Antibody mutations against an Agrococcus SRPBCC family protein

A tryptophan in a helix, offering a broad ring to pack against and an NH for hydrogen bonding, is the most distinctive residue of this site on an SRPBCC family protein from Agrococcus. The binder was an antibody Fv, with heavy (HC) and light (LC) chains each numbered sequentially. All structures and binding effects here came from computation, not experiment.

Target: MTQRATVWLTDWQVGDTGLAAAPGIEVEWRLSAPDVWTARLFGDPRSIDFELDTEVDAVPGRAVIVTRGLVEDVECVRVTRSPDGAAVDGSATTERVRSTLEMLEGDVMGYLVRLRVDAMTPDVT

Starting Fv: VH: EVQLVQSGAEVKKPGASVKVSCKASGYTFKNQEVYWVRQAPGQGLEWIGEIKVKLRMQNFNEKFKSRATLTVDTSTSTAYLELSSLRSEDTAVYYCARDLKDDYWGQGTLVTVSS VL: DIQMTQSPSSLSASVGDRVTITCKASQNSEDVKAWFQQKPGKAPKGLIYSTDSLDSGVPSRFSGSGSGTDFTLTISSLQPEDFATYYCQQEGDDPSTFGQGTKVEIK

A model of the two together, with the target as the first chain:
């Protein structure tokens, strides 16, 4: 049975690293469990398996798994904001896009990337 | 060097509001959270809430949820705590922190609420 | 809400003493605990994270332990600079609460 995972990437992670993900590209990413902010954004935490971990220094107590896989799908994520600029809980909507590098209008918060997982290795360092 | 510099002391009357600022430098502000903690005179530490800067999503101690607002201005790398409907028991030193687990806390802001 | 109760609320000790401070959570949770040191007029300083891991630059005389609802900070040989107030904190999603503090005073 083919193992698949949905990964949350923020727009600044993509922008800061120039990270390219598109259907058919193989990636090797450091992944961690979604935090409480991710669950609140989407309103259903079980739909998000991991988030990308780009921290230079290790976060104490945070488990990381190095994951190699094939990108099958990319969606951009937008939110509704309250008048003070805060993202509204559970307001995330998704739209299929060609890649993380696609020029998009509006307030893109990040991306959901679906991976076909080839390997997962705990990062014990 | 990571620094968090807070606004000066405030004196307020009951029923008023206060807005404490916390200016960050020495790190990428948008990639982190900002935590707010207070300490009443002679008392322990009390967590108020936190804000995920990039998402501008807040999480509060339920005690403060109806009266507190956390905001950020990424252009100035500044976080704000606003606490409304002040009472005398809100008299405290208010701290911001980048991460409660490390040593990057602001110097504290004394807010005094008195008639 | 999870409440954190520290014992004792204060203690007097001499340099060289072994000091043990306990922290009891009102509910069993999977959350880990942190410990902080605070001196008068200063912001708190982290000592222990994830129940038993020393923060950077913290002397090895400090140690943390515990599980379930019962957690402990131990100072194996008290030094003059260790006279301070100590707080435990729940590192959890909702809410992150602190114990009421334990003041360690010179005898």

Each round mutated the template, meaning the best design so far. The first template could not be placed on the target with confidence.

Judged against that template, HC M57Y in CDR-H2 conferred diminished predicted binding. A flexible side chain became a rigid ring, but neither version had a reliable pose to explain the loss. Methionine stayed.

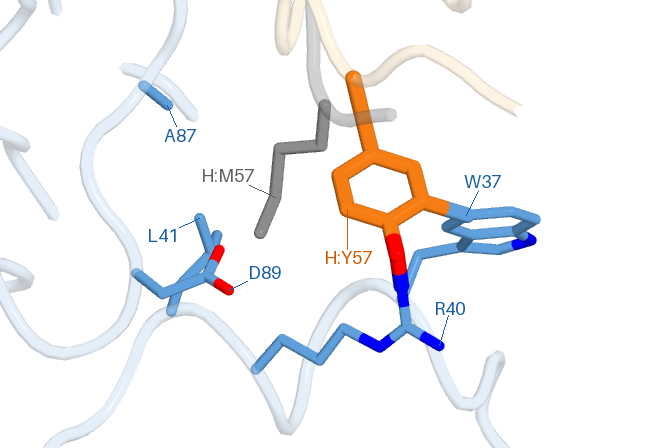
HC M57Y near target W37, R40, L41, A87 and D89, with the old side chain gray, the new one orange and the target's residues blue. The close-ups each come from a single predicted structure, whose polar contacts are dashed; the discussion ignores those that don't recur across predictions.

HC R56G, when placed in the template, shifted predicted binding unfavorably. It removed a charged side chain and presumably loosened CDR-H2, though the pose was again too uncertain to interpret. Arginine was retained.

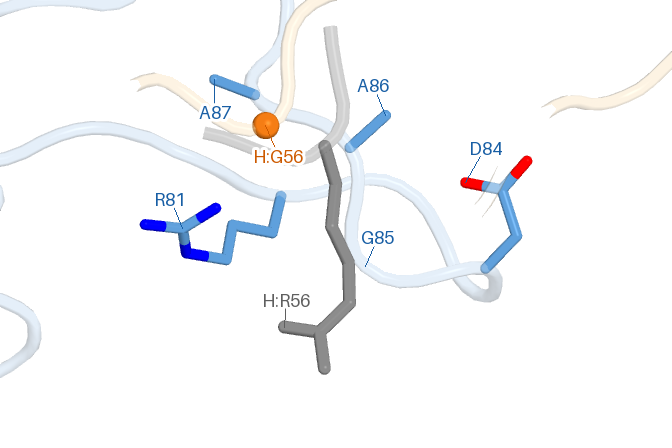
HC R56G near target R81, D84, G85, A86 and A87.

For this binder, HC T28R in CDR-H1 helped predicted binding. A confident pose emerged, in which the arginine formed a salt bridge with target D16, packed against D16, V56 and D57, and made a backbone hydrogen bond with D57. A long, positive side chain plausibly suited this acidic patch better than a short threonine. This design became the template.

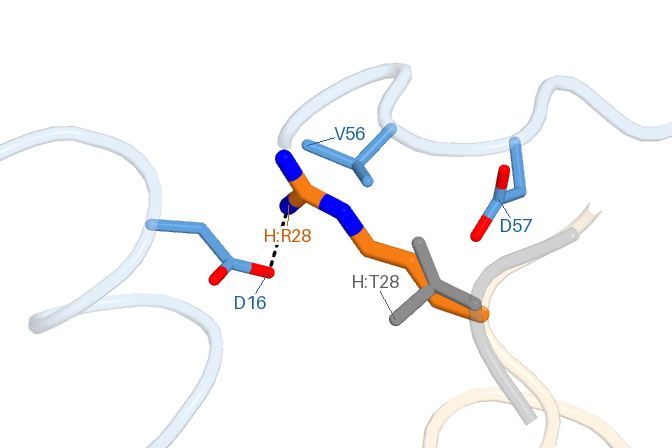
HC T28R with target D16, V56 and D57.

HC L55Y in CDR-H2 conferred improved binding in the model. Leucine had packed against target W37 and A87, with a hydrogen bond between its backbone and that of A87. Tyrosine kept that bond, packed against target W8, W37, L41 and M109, and added a hydrogen bond to W8. HC M57 also gained contact with target L41. The larger ring seemed to fill a hydrophobic hollow between helix and strands, and it was carried forward.

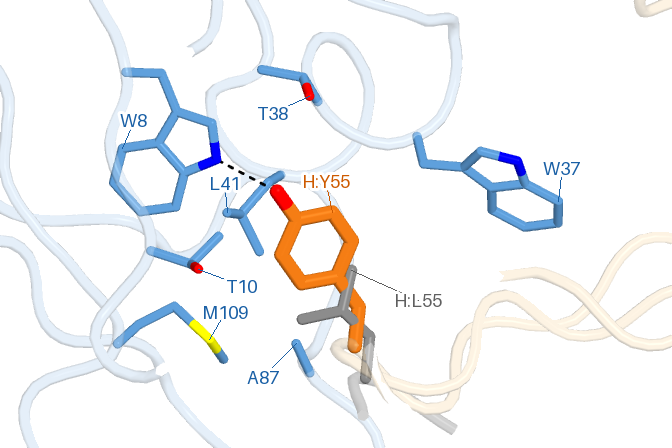
HC L55Y with target W8, W37, L41, A87 and M109.

HC E33Q in CDR-H1 left predicted binding about where it was. Both side chains packed against target W37 and hydrogen-bonded to it, while HC R28 picked up packing with target D16. Glutamate and glutamine can each accept a hydrogen bond, so the charge appeared dispensable. The template was unchanged.

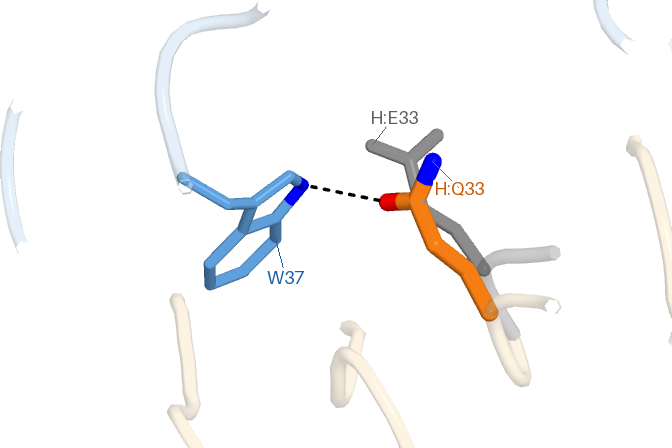
HC E33Q with target W37.

HC R56W greatly hindered predicted binding. Arginine had lain against the target loop at G85 and A86, despite the like charge of target R81 nearby. With tryptophan, the Fv no longer docked convincingly. The bulky ring may have fitted that loop poorly, but no contacts were available to check this. It was discarded.

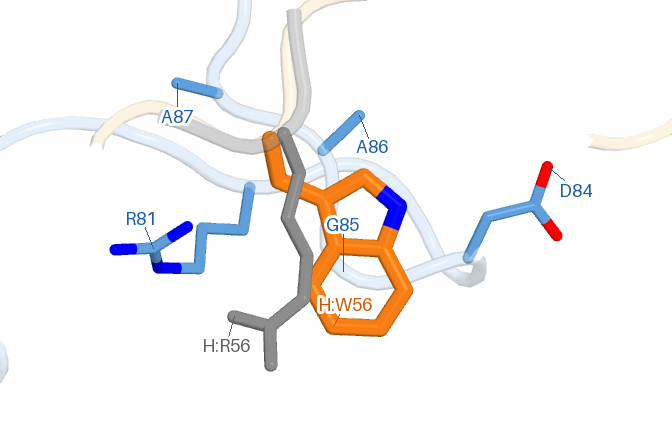
HC R56W near target R81, D84, G85, A86 and A87.

Compared with the template, LC D93P in CDR-L3 conferred essentially no change in predicted binding. Aspartate had touched target V36, whereas proline made no lasting contact. That peripheral contact probably contributed little, and the template stood.

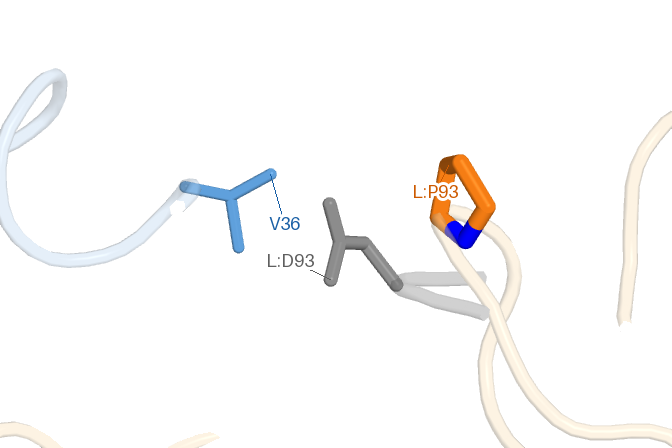
LC D93P with target V36.

HC N59P shifted predicted binding sharply for the worse. Asparagine had packed against target W37, and with proline the pose became unreliable. Proline lacks a backbone NH and restricts the chain, so it may have distorted the stretch of CDR-H2 facing W37. Asparagine stayed.

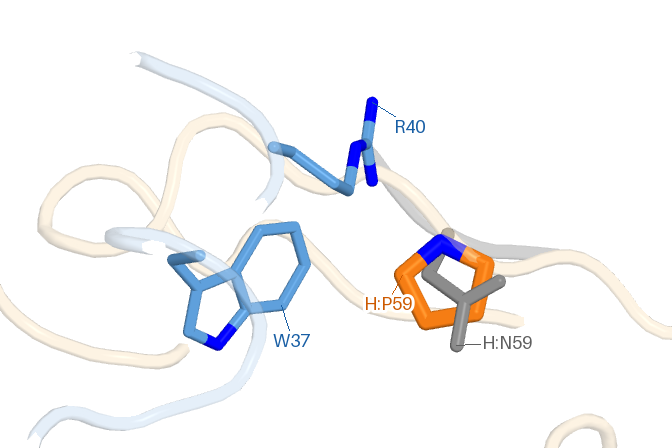
HC N59P, laid onto the earlier design's pose, near target W37 and R40.

HC D102E in CDR-H3 hindered binding in the model. Aspartate had no persistent contact, while the longer glutamate reached target P60, and HC K54 gained a salt bridge with target E51. These added contacts did not explain the decline, and the mutation was dropped.

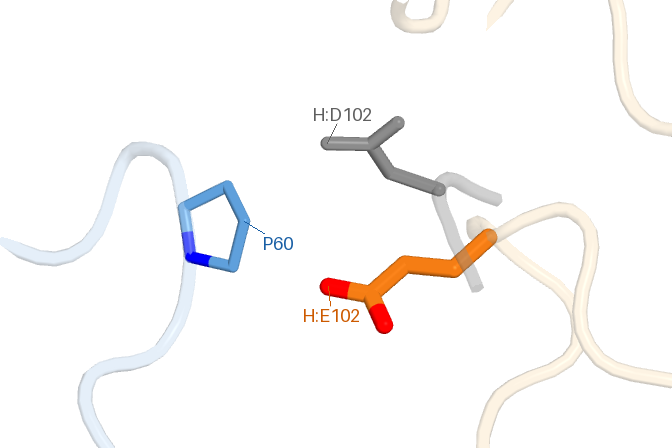
HC D102E with target P60.

Together, HC R28L, E50R and Y55L conferred diminished predicted binding. HC L28 lost the salt bridge to target D16, and HC R50 packed against target W37 as glutamate had. HC L55 held the backbone bond to target A87 and packed against L41, A87 and M109, but gave up W8 and W37. HC K30 and K54 also lost contact with target W12 and T10, respectively. The result agreed with the earlier gains at HC 28 and 55, although no single mutation could be blamed. None was kept.

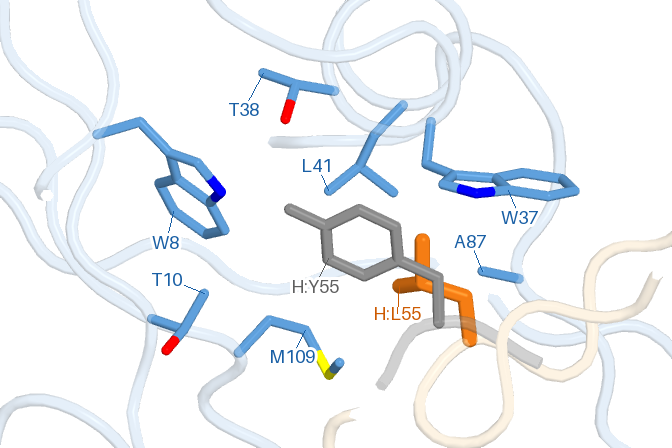
HC Y55L, one of this round's mutations, with target W8, W37, L41, A87 and M109.

HC R56F, when placed in the template, shifted predicted binding unfavorably. Phenylalanine still packed against target G85 and A86 and removed the like charge beside R81. HC K54 gained a salt bridge with target E51, and HC Y55 touched target T38, so the contacts offered no clear reason for the loss. Since glycine and tryptophan had also fared worse, the position may have preferred a long, flexible, polar side chain. Arginine remained.

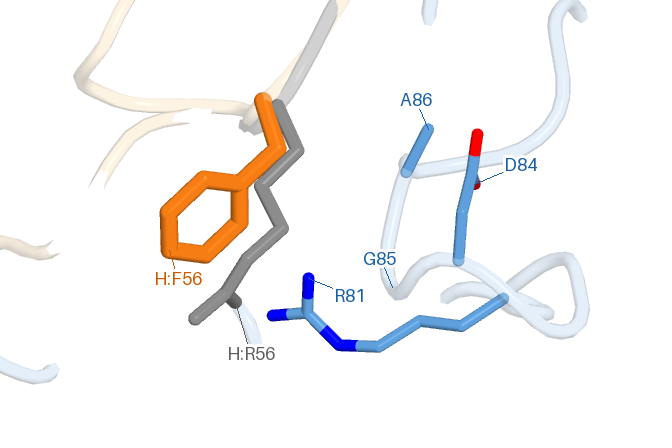
HC R56F with target R81, D84, G85 and A86.

For this binder, HC K54Y in CDR-H2 helped predicted binding. Lysine had packed only against target T10. Tyrosine packed against T10, W12 and M109 and hydrogen-bonded to the target backbone at D11, W12 and M109. A ring tipped with a hydroxyl likely suited a spot where nonpolar surface lay beside exposed backbone. This became the template.

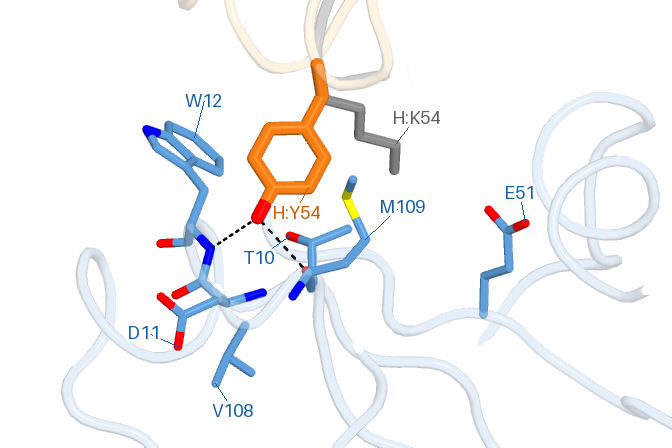
HC K54Y with target T10, D11, W12 and M109.

HC K101Y in CDR-H3 conferred no real change in predicted binding. Neither side chain held a contact with the target, and HC Y55 lost a hydrogen bond to target T38 at little apparent cost. The template kept its lysine.

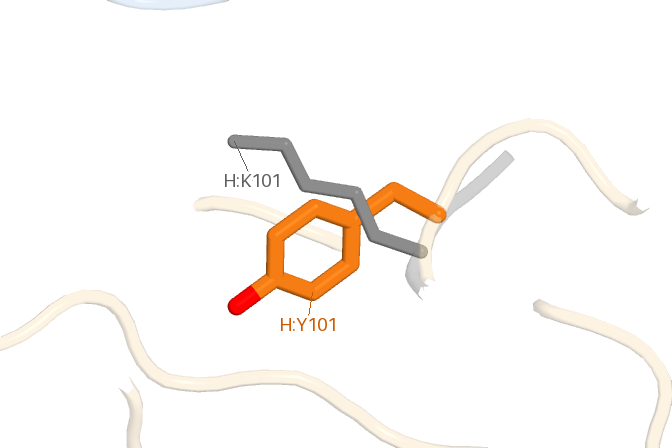
HC K101Y, with the old binder laid onto the new pose and no target residue close enough to draw.

HC K30L, HC K101Y and LC S53Y together shifted predicted binding favorably. In CDR-H1, HC L30 packed against target W12 as lysine had. Two positions that had lacked steady contacts now met a target loop: HC Y101 lay against V59, and LC Y53 in CDR-L2 against P60 and G61. The framework residue LC Y49 gained a hydrogen bond to the backbone of target P60, while HC Y55 again lost its bond to T38. The rings may have cooperated to cover this largely nonpolar loop. HC K101Y alone had been neutral, so the gain seemed to need at least one of its partners. All three were carried forward.

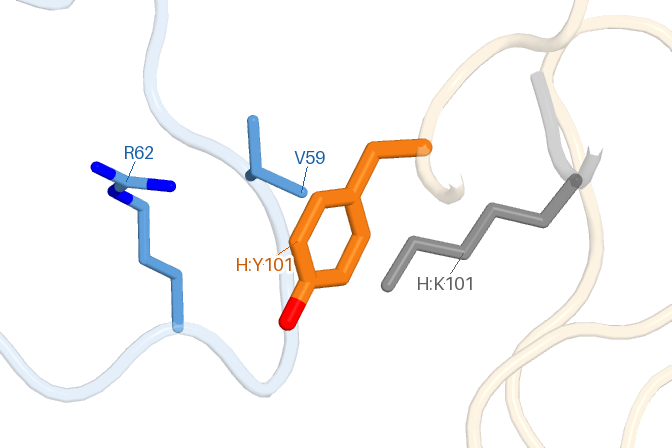
HC K101Y, one of this round's mutations, with target V59 and R62 and the old binder laid onto the new pose.

HC N31K in CDR-H1 was roughly binding-neutral in the model. Lysine preserved the packing against target W12 and added a salt bridge with target E55. HC Y55 regained its bond to target T38, but HC R28 lost contact with W12. These changes may have offset each other, or the salt bridge may have been worth little in competition with water. It was not adopted.

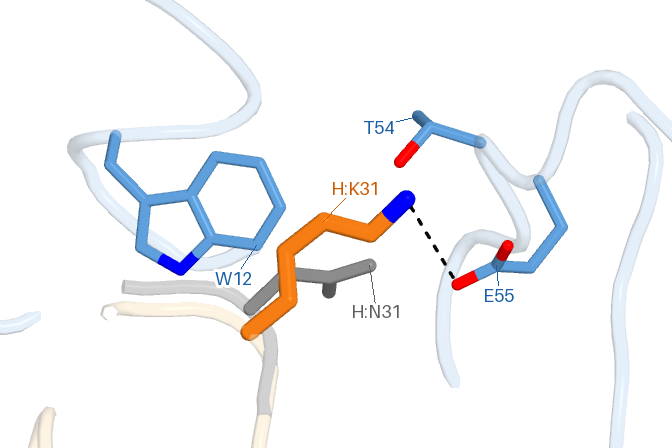
HC N31K with target W12, T54 and E55.

Judged against the template, HC Q58T in CDR-H2 made little difference to predicted binding. Both residues made a backbone hydrogen bond with target R40, which suggested that the side chain mattered little. Glutamine stayed.

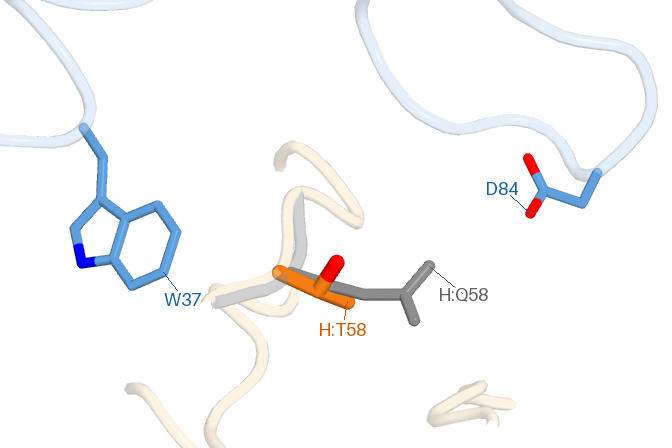
HC Q58T near target W37 and D84.

HC L30F, Y55F and Y101K together shifted predicted binding unfavorably. HC F30 still packed against target W12. HC F55 kept tyrosine's packing and backbone bond and also touched target T38, but without a hydroxyl it lost the hydrogen bond to W8. HC K101 no longer touched target V59, and LC Y49 and Y53 lost their interactions with target P60. The missing hydroxyl, the weakened hold on the loop or the larger residue at HC 30 could each have contributed. The template was retained.

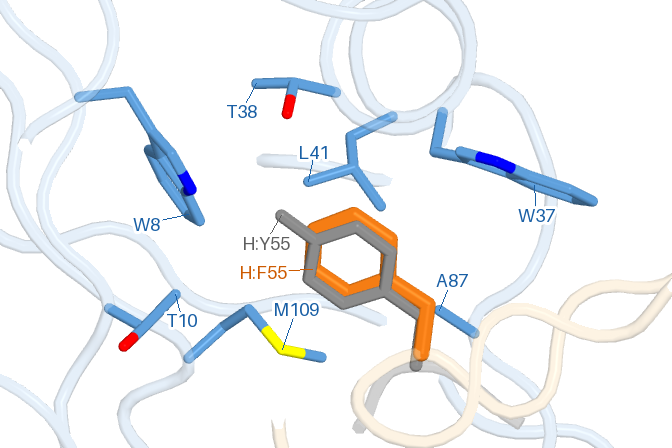
HC Y55F, one of this round's mutations, with target W8, W37, T38, L41, A87 and M109.

The best design overall carried HC T28R, K30L, K54Y, L55Y and K101Y with LC S53Y. It had a confident modelled interface and far better predicted binding than the starting Fv.

Final Fv: VH: EVQLVQSGAEVKKPGASVKVSCKASGYRFLNQEVYWVRQAPGQGLEWIGEIKVYYRMQNFNEKFKSRATLTVDTSTSTAYLELSSLRSEDTAVYYCARDLYDDYWGQGTLVTVSS VL: DIQMTQSPSSLSASVGDRVTITCKASQNSEDVKAWFQQKPGKAPKGLIYSTDYLDSGVPSRFSGSGSGTDFTLTISSLQPEDFATYYCQQEGDDPSTFGQGTKVEIK

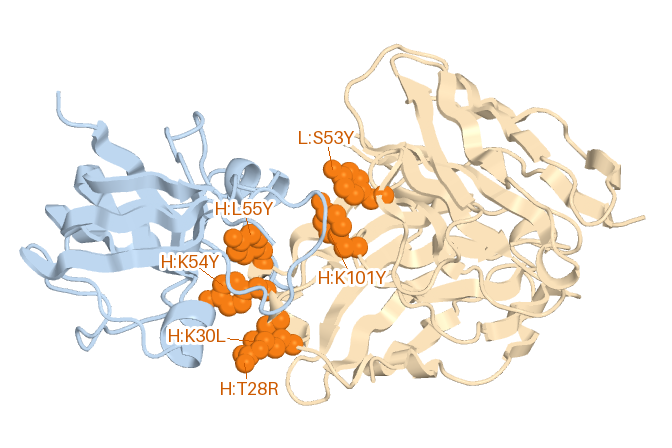
The final complex, with the target pale blue, the binder pale orange and the side chains that differ from the start as orange spheres.

The predictions favored an interface built around target W37, which was surrounded by HC E33, E50, K52, Y55, M57 and N59, with HC K52 also pairing with target D35. The clearest individual gains came from arginine at HC 28, facing target D16, and tyrosines at HC 54 and 55, which combined packing and hydrogen bonding around target W8, T10, W12 and M109. Tyrosines at HC 101 and LC 53 over the target V59 to G61 loop, with leucine at HC 30 against target W12, were favored only as a set.

The predictions also favored keeping HC R56, M57, N59 and D102. They argued most strongly against tryptophan at HC 56 and proline at HC 59, and also against glycine or phenylalanine at HC 56, tyrosine at HC 57 and glutamate at HC 102. HC 31, 33 and 58 and LC 93 tolerated the substitutions tried, and an extra salt bridge did not by itself ensure better predicted binding.